User: The target is an HPt (histidine-containing phosphotransfer) domain-containing protein.

Target sequence: MTTDLPDIDPSVQNALRELMQDDYRLLVETFLNDALRRLTDLREALLAGRWDAFRQSAHSFRGSCGNMGALALERTCSIAERAGLERDATAAEGALVELELLHARIVPLMRSRLDI

Starting minibinder: MKKEFKNEEEAIEYLIDVFKEYDVDEEDIEKLIEAFKNGNFRKVLEIVRKYEVIDLFFIVIGAWEELNQ

Predicted complex (target, then binder):
Amino acid sequence: MTTDLPDIDPSVQNALRELMQDDYRLLVETFLNDALRRLTDLREALLAGRWDAFRQSAHSFRGSCGNMGALALERTCSIAERAGLERDATAAEGALVELELLHARIVPLMRSRLDI
Amino acid sequence: MKKEFKNEEEAIEYLIDVFKEYDVDEEDIEKLIEAFKNGNFRKVLEIVRKYEVIDLFFIVIGAWEELNQ
Repeated sequence: MTTDLPDIDPSVQNALRELMQDDYRLLVETFLNDALRRLTDLREALLAGRWDAFRQSAHSFRGSCGNMGALALERTCSIAERAGLERDATAAEGALVELELLHARIVPLMRSRLDI
Repeated sequence: MKKEFKNEEEAIEYLIDVFKEYDVDEEDIEKLIEAFKNGNFRKVLEIVRKYEVIDLFFIVIGAWEELNQ
């Protein structure tokens, strides 16, 4: 039974806001755009059957999500990474669809934090 | 995955190696090192965005935090 993680770790995001001050908006926007490019990379790798590329992209995206406190995304990246290691197309497709939904969900959530 | 450094020079050597591995051009490496020394996180982020790898930002900031703890 899968346990839902929150989309955002507020402790991590609060620490990033403190560190970045006026540049926090730029960091958040950079991450969200970077995440979109990574989703594209994962989709392309999956369609091409390039399992090492898929696994490596998922691993890298997992790291970025962890650094930003994007907990649900980070965990789903871990599932995608395992699917790539196992060359499990069904699991990889399922994880990628979930990543796309989580990205769409986290965008307004992270942007709402820019006003505080 | 934190890297420990004895001093600023050791951190700079590490960062230069990382930047070369990511194919960051020499002019940007120099600017990134200067920004790192000054704690200029905005400048780090502006340069890193050119390479479309936000991982580099966190690598630089992580090194900075290690030195300034």

Model: Every structure and binding outcome here is a prediction from a modelled interface, not a measurement.

User: Does leucine in place of the binder's Phe58 improve affinity?

Model: No, predicted affinity drops. The ring, on helix 4, lies against the target's Asn67 and Met68. Leucine meets target Leu16 and Leu27 instead, and binder Phe41 loses its packing, which new contacts elsewhere apparently cannot offset.

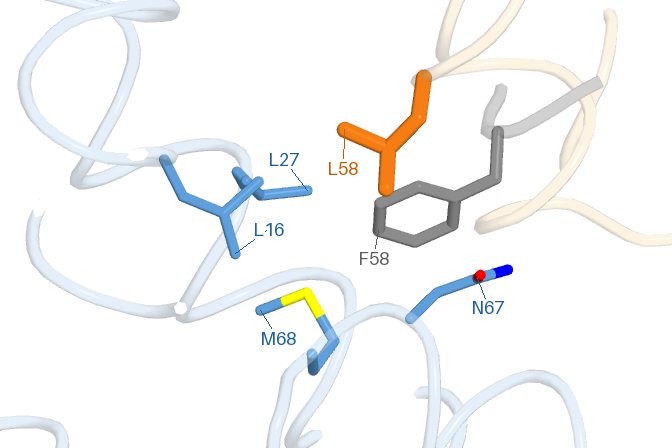
Leucine (orange) in place of Phe58 (gray), with target Leu16, Leu27, Asn67 and Met68 (blue). Dashes in these pictures mark polar contacts in a single prediction; the text goes by what most predictions agree on, which may be fewer bonds.

User: Summarise the effect of alanine in place of the binder's Ile61.

Model: Reduced binding is predicted. Either side chain on helix 4 only grazes target Leu19, so the contacts don't explain the drop.

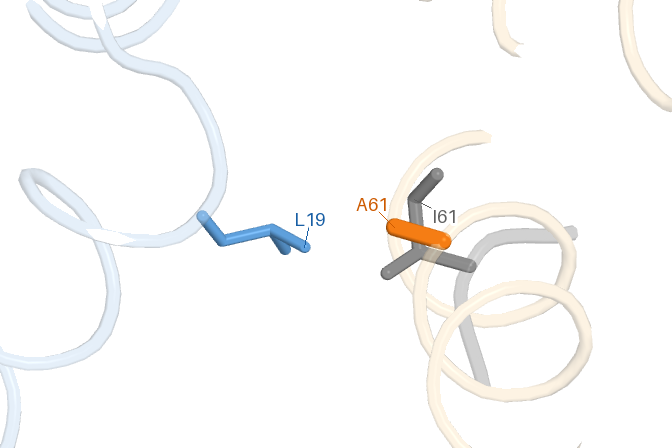
Alanine in place of Ile61, with target Leu19.

User: Would tyrosine in place of the binder's Phe41 be a gain or a loss?

Model: A predicted loss. Phe41, on helix 3, rests against target Leu19 and Met20. A hydroxyl may suit that greasy patch poorly, but this mutant cannot be placed reliably, so its contacts are unknown.

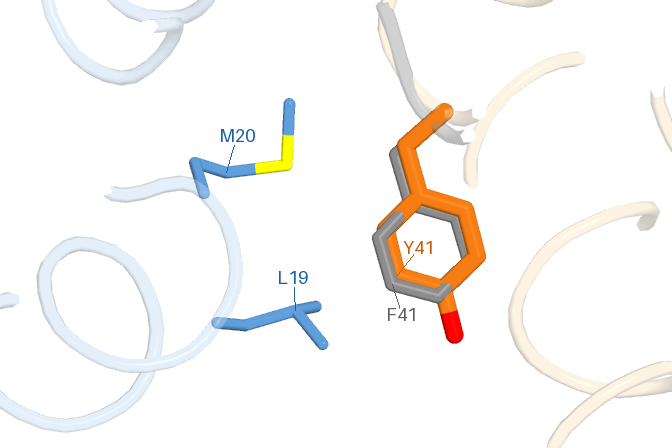
Tyrosine in place of Phe41, with target Leu19 and Met20.

User: Does asparagine in place of the binder's Phe58 compromise binding?

Model: Yes, in the prediction it does. Asparagine keeps target Asn67 but gives up Met68, suggesting that a small polar amide cannot cover the surface the ring does.

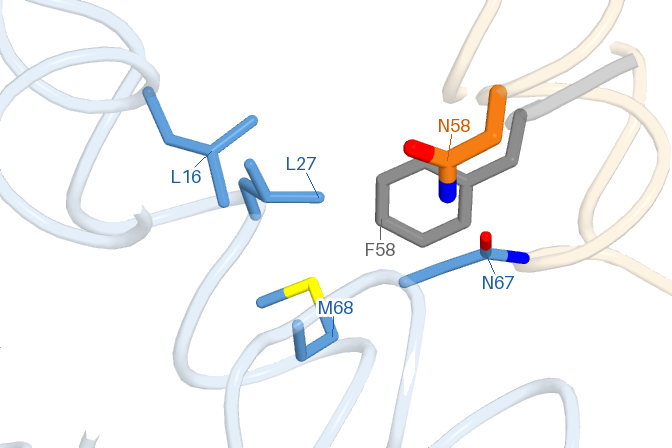
Asparagine in place of Phe58, with target Leu16, Leu27, Asn67 and Met68.

User: Should glutamine in place of the binder's Glu46, with isoleucine in place of its Val53, go forward?

Model: No; the pair is predicted to undermine binding. Glu46 on helix 3 skims target Leu26, and Val53 in the following loop skims target Asp34. Neither replacement holds a contact, and binder Arg49 loses its hydrogen bond to target Thr30. Their separate effects are unknown.

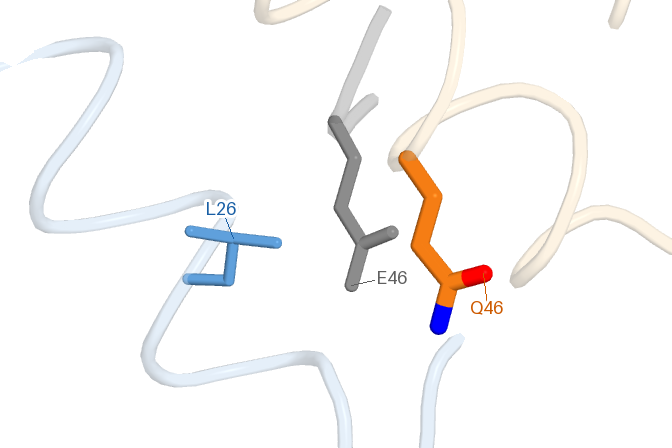
Glutamine in place of Glu46, with target Leu26.

User: Would valine in place of the binder's Phe58 be preferred over the current lead?

Model: No, the lead is expected to bind better. Valine reaches target Asn67 but not Met68, so hydrophobicity without the ring's size seems insufficient.

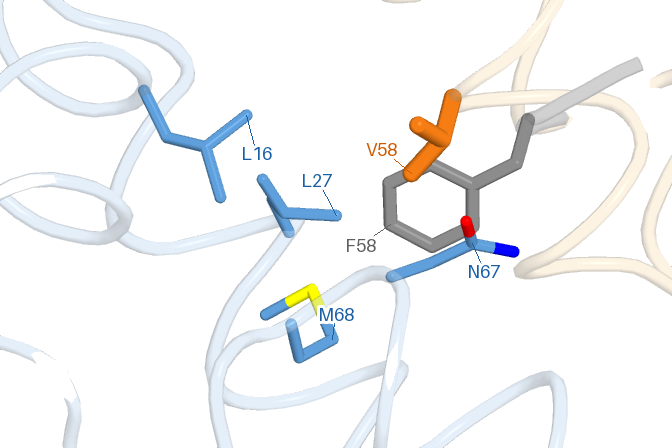
Valine in place of Phe58, with target Leu16, Leu27, Asn67 and Met68.

User: Does tyrosine in place of the binder's Arg42 improve affinity?

Model: No, predicted affinity drops sharply. Arg42, on helix 3, forms a salt bridge with target Asp23. Neutral tyrosine cannot, which is a plausible cause, though the mutant's binding geometry is uncertain. The starting design remains the lead.

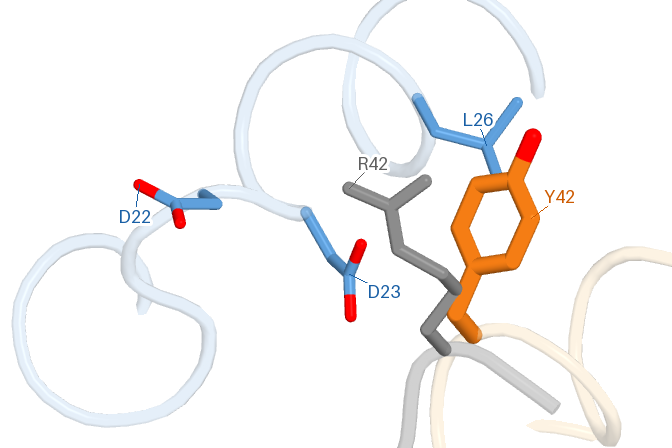
Tyrosine in place of Arg42, with target Asp22, Asp23 and Leu26.

User: Summarise the effect of asparagine in place of the binder's Glu52.

Model: Predicted binding is about unaltered, and Glu52 stays. This loop position trades its salt bridge with target Arg37 for a backbone hydrogen bond while still leaning on that residue, so the charge seems dispensable.

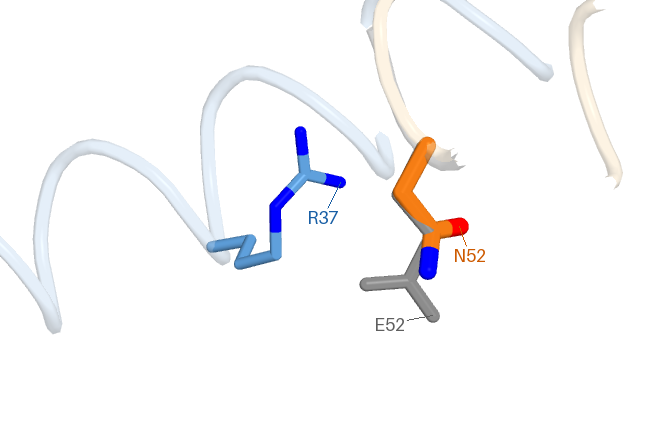
Asparagine in place of Glu52, with target Arg37.

User: Would tyrosine in place of the binder's Phe41, plus isoleucine in place of its Leu67, be a gain or a loss?

Model: A computed loss. Tyrosine still meets target Leu19 and Met20, and position 67 on helix 4 has no lasting contact either way. Binder Arg49 loses its hydrogen bond to target Thr30. Tyrosine alone is also unfavourable, so it may account for the result.

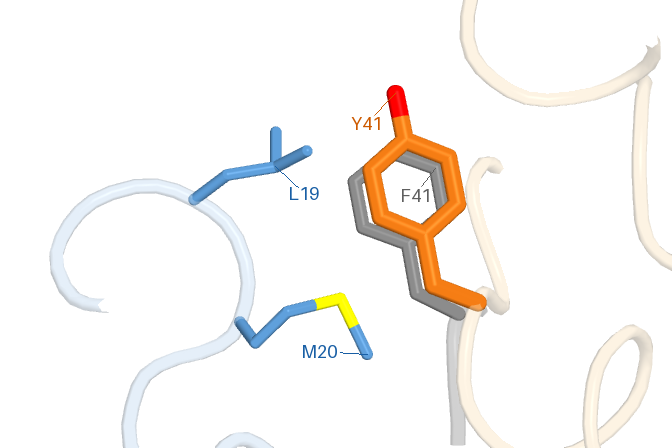
Tyrosine in place of Phe41, with target Leu19 and Met20.

User: Does methionine in place of the binder's Arg49 compromise binding?

Model: No, it's a predicted improvement and becomes the current lead. Arginine, on helix 3, touches target Leu26 and hydrogen-bonds to Thr30, whereas methionine simply rests on Thr30. Binder Arg42 now reaches target Leu26, and binder Ile61 and Trp64 reach target Leu19, although binder Glu52 loses its salt bridge. An uncharged side chain may let the helices settle more snugly.

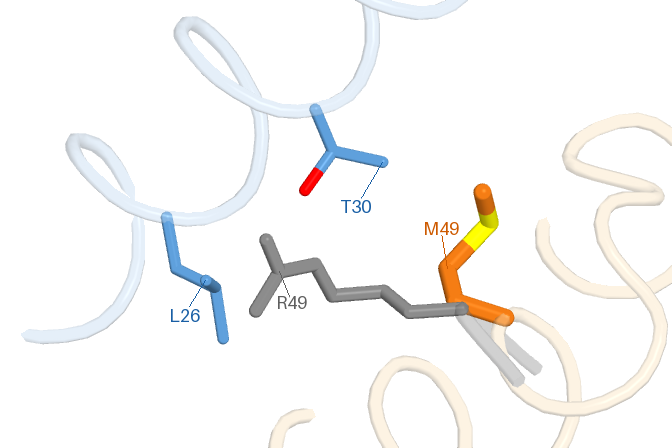
Methionine in place of Arg49, with target Leu26 and Thr30.

User: Should glutamate in place of the binder's Asp55 go forward?

Model: Yes; it boosts modelled binding and joins Met49 in the lead. Both acids, on helix 4, form a salt bridge with target Arg38 and a hydrogen bond to Ser60. The extra length may ease the geometry, but the contacts alone don't explain the gain.

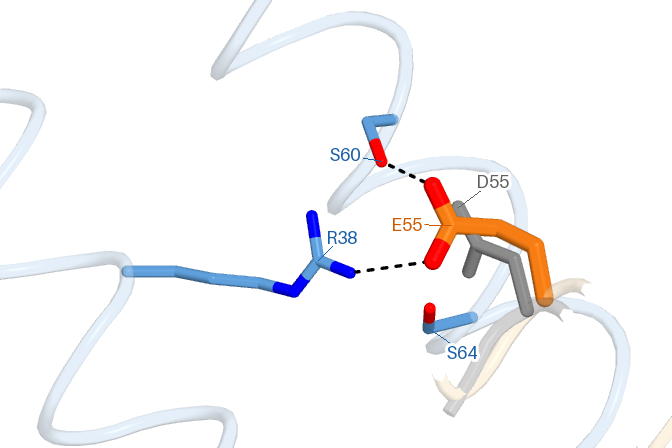
Glutamate in place of Asp55, with target Arg38, Ser60 and Ser64.

User: Would leucines in place of the binder's Glu46 and Ile54 be preferred over the current lead?

Model: Yes, this mutant is predicted to bind better, and both are kept. Leu46 settles against target Leu26, where glutamate has no stable contact. Leu54, on helix 4, meets target Phe31 and Asp34 just as isoleucine does. The added hydrophobic contact may help, but neither replacement is tested alone.

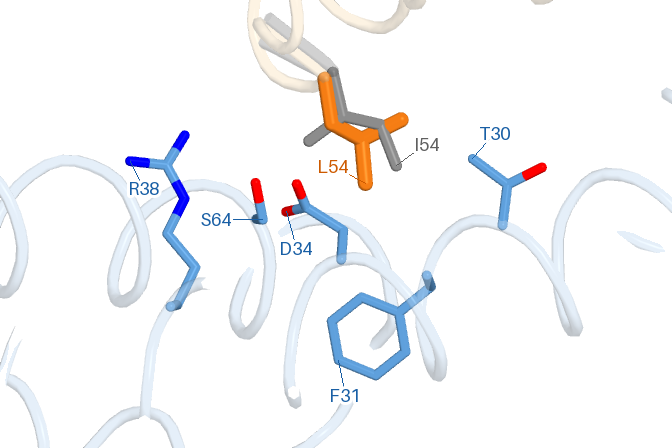
Leucine in place of Ile54, with target Thr30, Phe31, Asp34, Arg38 and Ser64.

User: Does aspartate in place of the binder's Met49 improve affinity?

Model: No, computed affinity drops. Aspartate keeps the contact with target Thr30 and even adds a salt bridge to Arg37. The cost of partly burying a charge near target Asp34 may outweigh that.

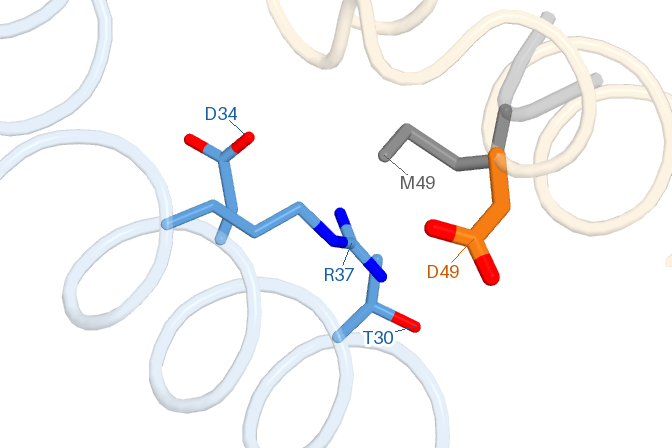
Aspartate in place of Met49, with target Thr30, Asp34 and Arg37.

User: Summarise the effect of leucine in place of Phe58 in the current lead.

Model: Greatly reduced binding is predicted. Leucine retains target Asn67 but loses Met68, and binder Glu55 loses its hydrogen bond to target Ser60. The ring may help seat its neighbours too.

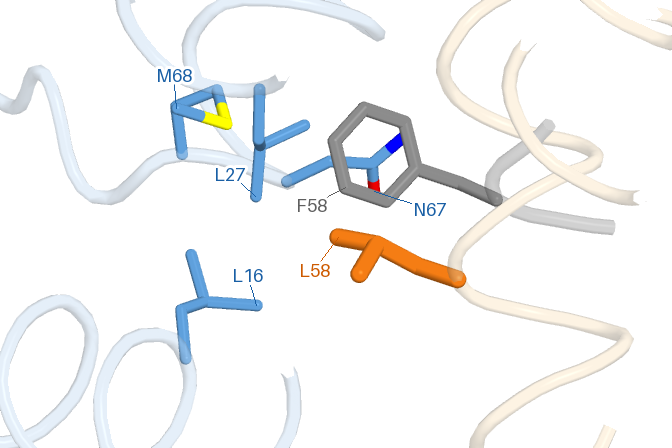
Leucine in place of Phe58, with target Leu16, Leu27, Asn67 and Met68.

User: Would tyrosine in place of the current lead's Phe41 be a gain or a loss?

Model: A predicted loss. The ring still lies on target Leu19 and Met20, but binder Leu45 parts from target Thr30. The hydroxyl seems unwelcome even when the ring's contacts survive.

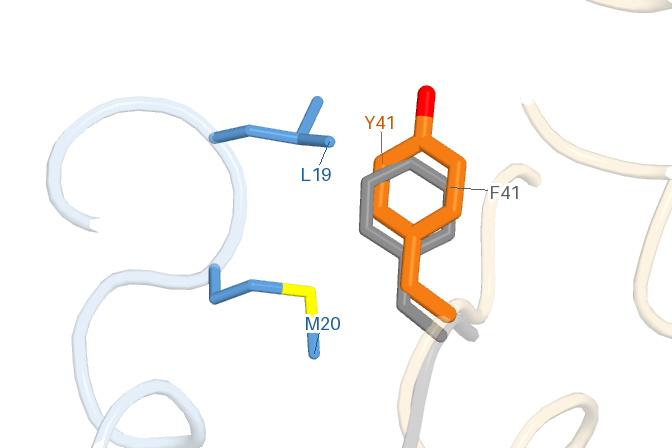
Tyrosine in place of Phe41, with target Leu19 and Met20.

User: Does leucine in place of the binder's Phe41 compromise binding?

Model: Yes, severely, according to the prediction. Leucine holds target Leu19 but not Met20, and the binder shifts, its Leu45 moving from target Leu26 onto Leu19 and Met20. The larger ring probably anchors the original orientation.

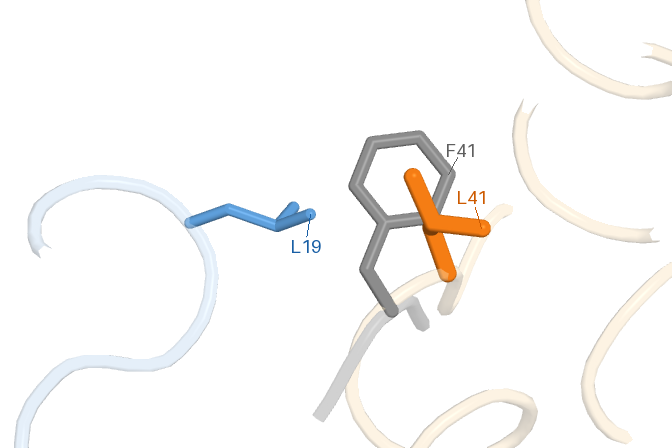
Leucine in place of Phe41, with target Leu19 and the old binder overlaid on the new pose.

User: Should valine in place of the binder's Leu46 go forward?

Model: It's optional; predicted binding is about the same, and the lead keeps leucine. The shorter valine only brushes target Leu26, so close packing here seems unnecessary.

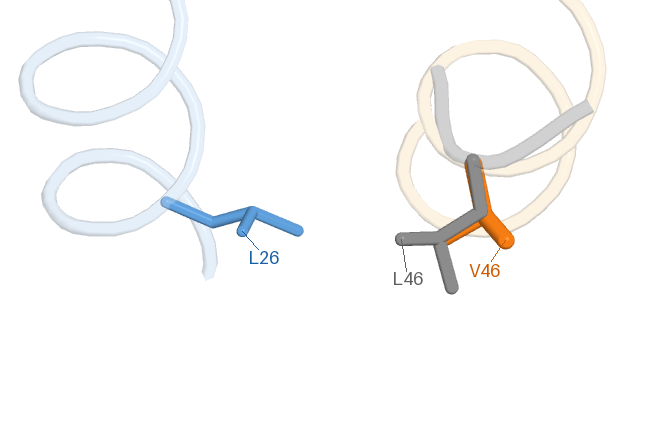
Valine in place of Leu46, with target Leu26.

User: Would tyrosine in place of the binder's Phe41, with aspartate in place of its Met49, be preferred over the lead?

Model: No, the lead is predicted to bind far better. Tyrosine keeps target Leu19 but loses Met20, while aspartate hydrogen-bonds to target Thr30 instead of resting against it. Each is unfavourable alone, and their costs appear to accumulate.

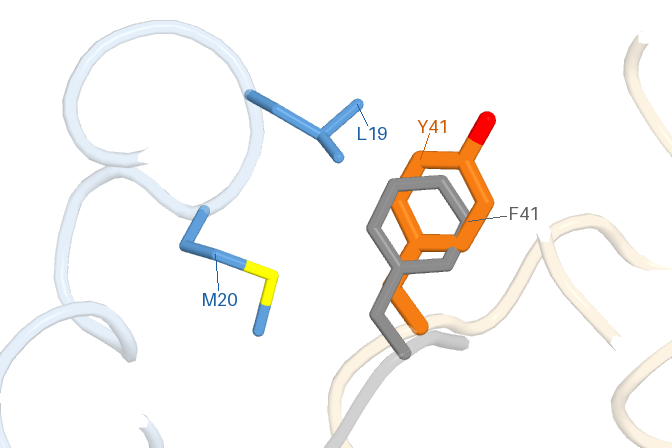
Tyrosine in place of Phe41, with target Leu19 and Met20.

User: Does isoleucine in place of the binder's Leu45 improve affinity?

Model: No, predicted affinity falls steeply. Leucine, on helix 3, nestles among target Leu26, Leu27 and Thr30. Isoleucine meets target Met20 instead, and binder Leu46 loses target Leu26. Branching nearer the backbone probably fits this spot badly.

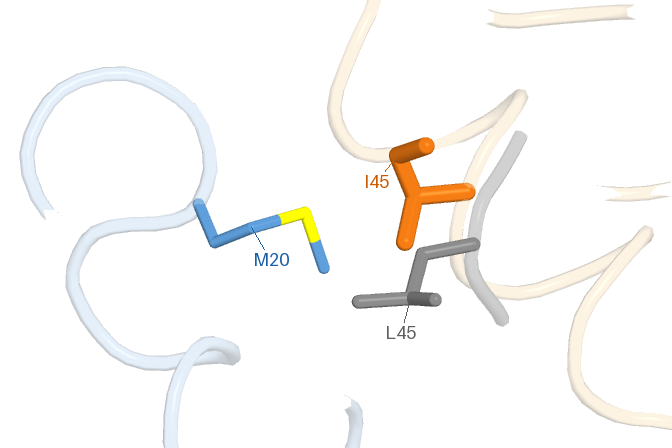
Isoleucine in place of Leu45, with target Met20 and the old binder overlaid on the new pose.

User: Which design is best overall, and what does this target want?

Model: The lead carrying Leu46, Met49, Leu54 and Glu55 is predicted to bind far better than the start, with a confidently modelled interface.

Final sequence: MKKEFKNEEEAIEYLIDVFKEYDVDEEDIEKLIEAFKNGNFRKVLLIVMKYEVLELFFIVIGAWEELNQ

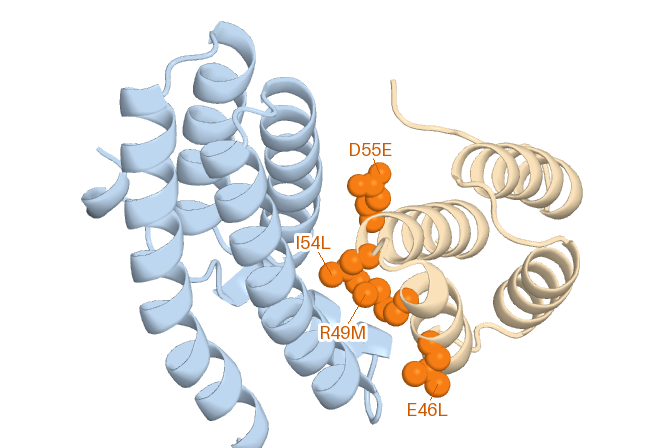
The final complex, with the target pale blue, the binder pale orange and the changed side chains as orange spheres.

The predictions favour a precisely shaped hydrophobic centre on the binder: Phe41 against target Leu19 and Met20, Leu45 against target Leu26, Leu27 and Thr30, and Phe58 against target Asn67 and Met68. Binder Phe57 and Trp64 extend that surface, though neither is varied.

Around it, they favour Arg42 paired with target Asp23, methionine at 49 against target Thr30, and leucines at 46 and 54 as a pair. Glutamate is preferred at 55, where the final model retains the hydrogen bond to target Ser60 but not the salt bridge to Arg38. Valine at 46 and asparagine at 52 are tolerated.

They argue against smaller side chains at binder positions 41, 58 and 61, tyrosine at 41 or 42, isoleucine at 45, and either charge at 49, even one that adds a salt bridge.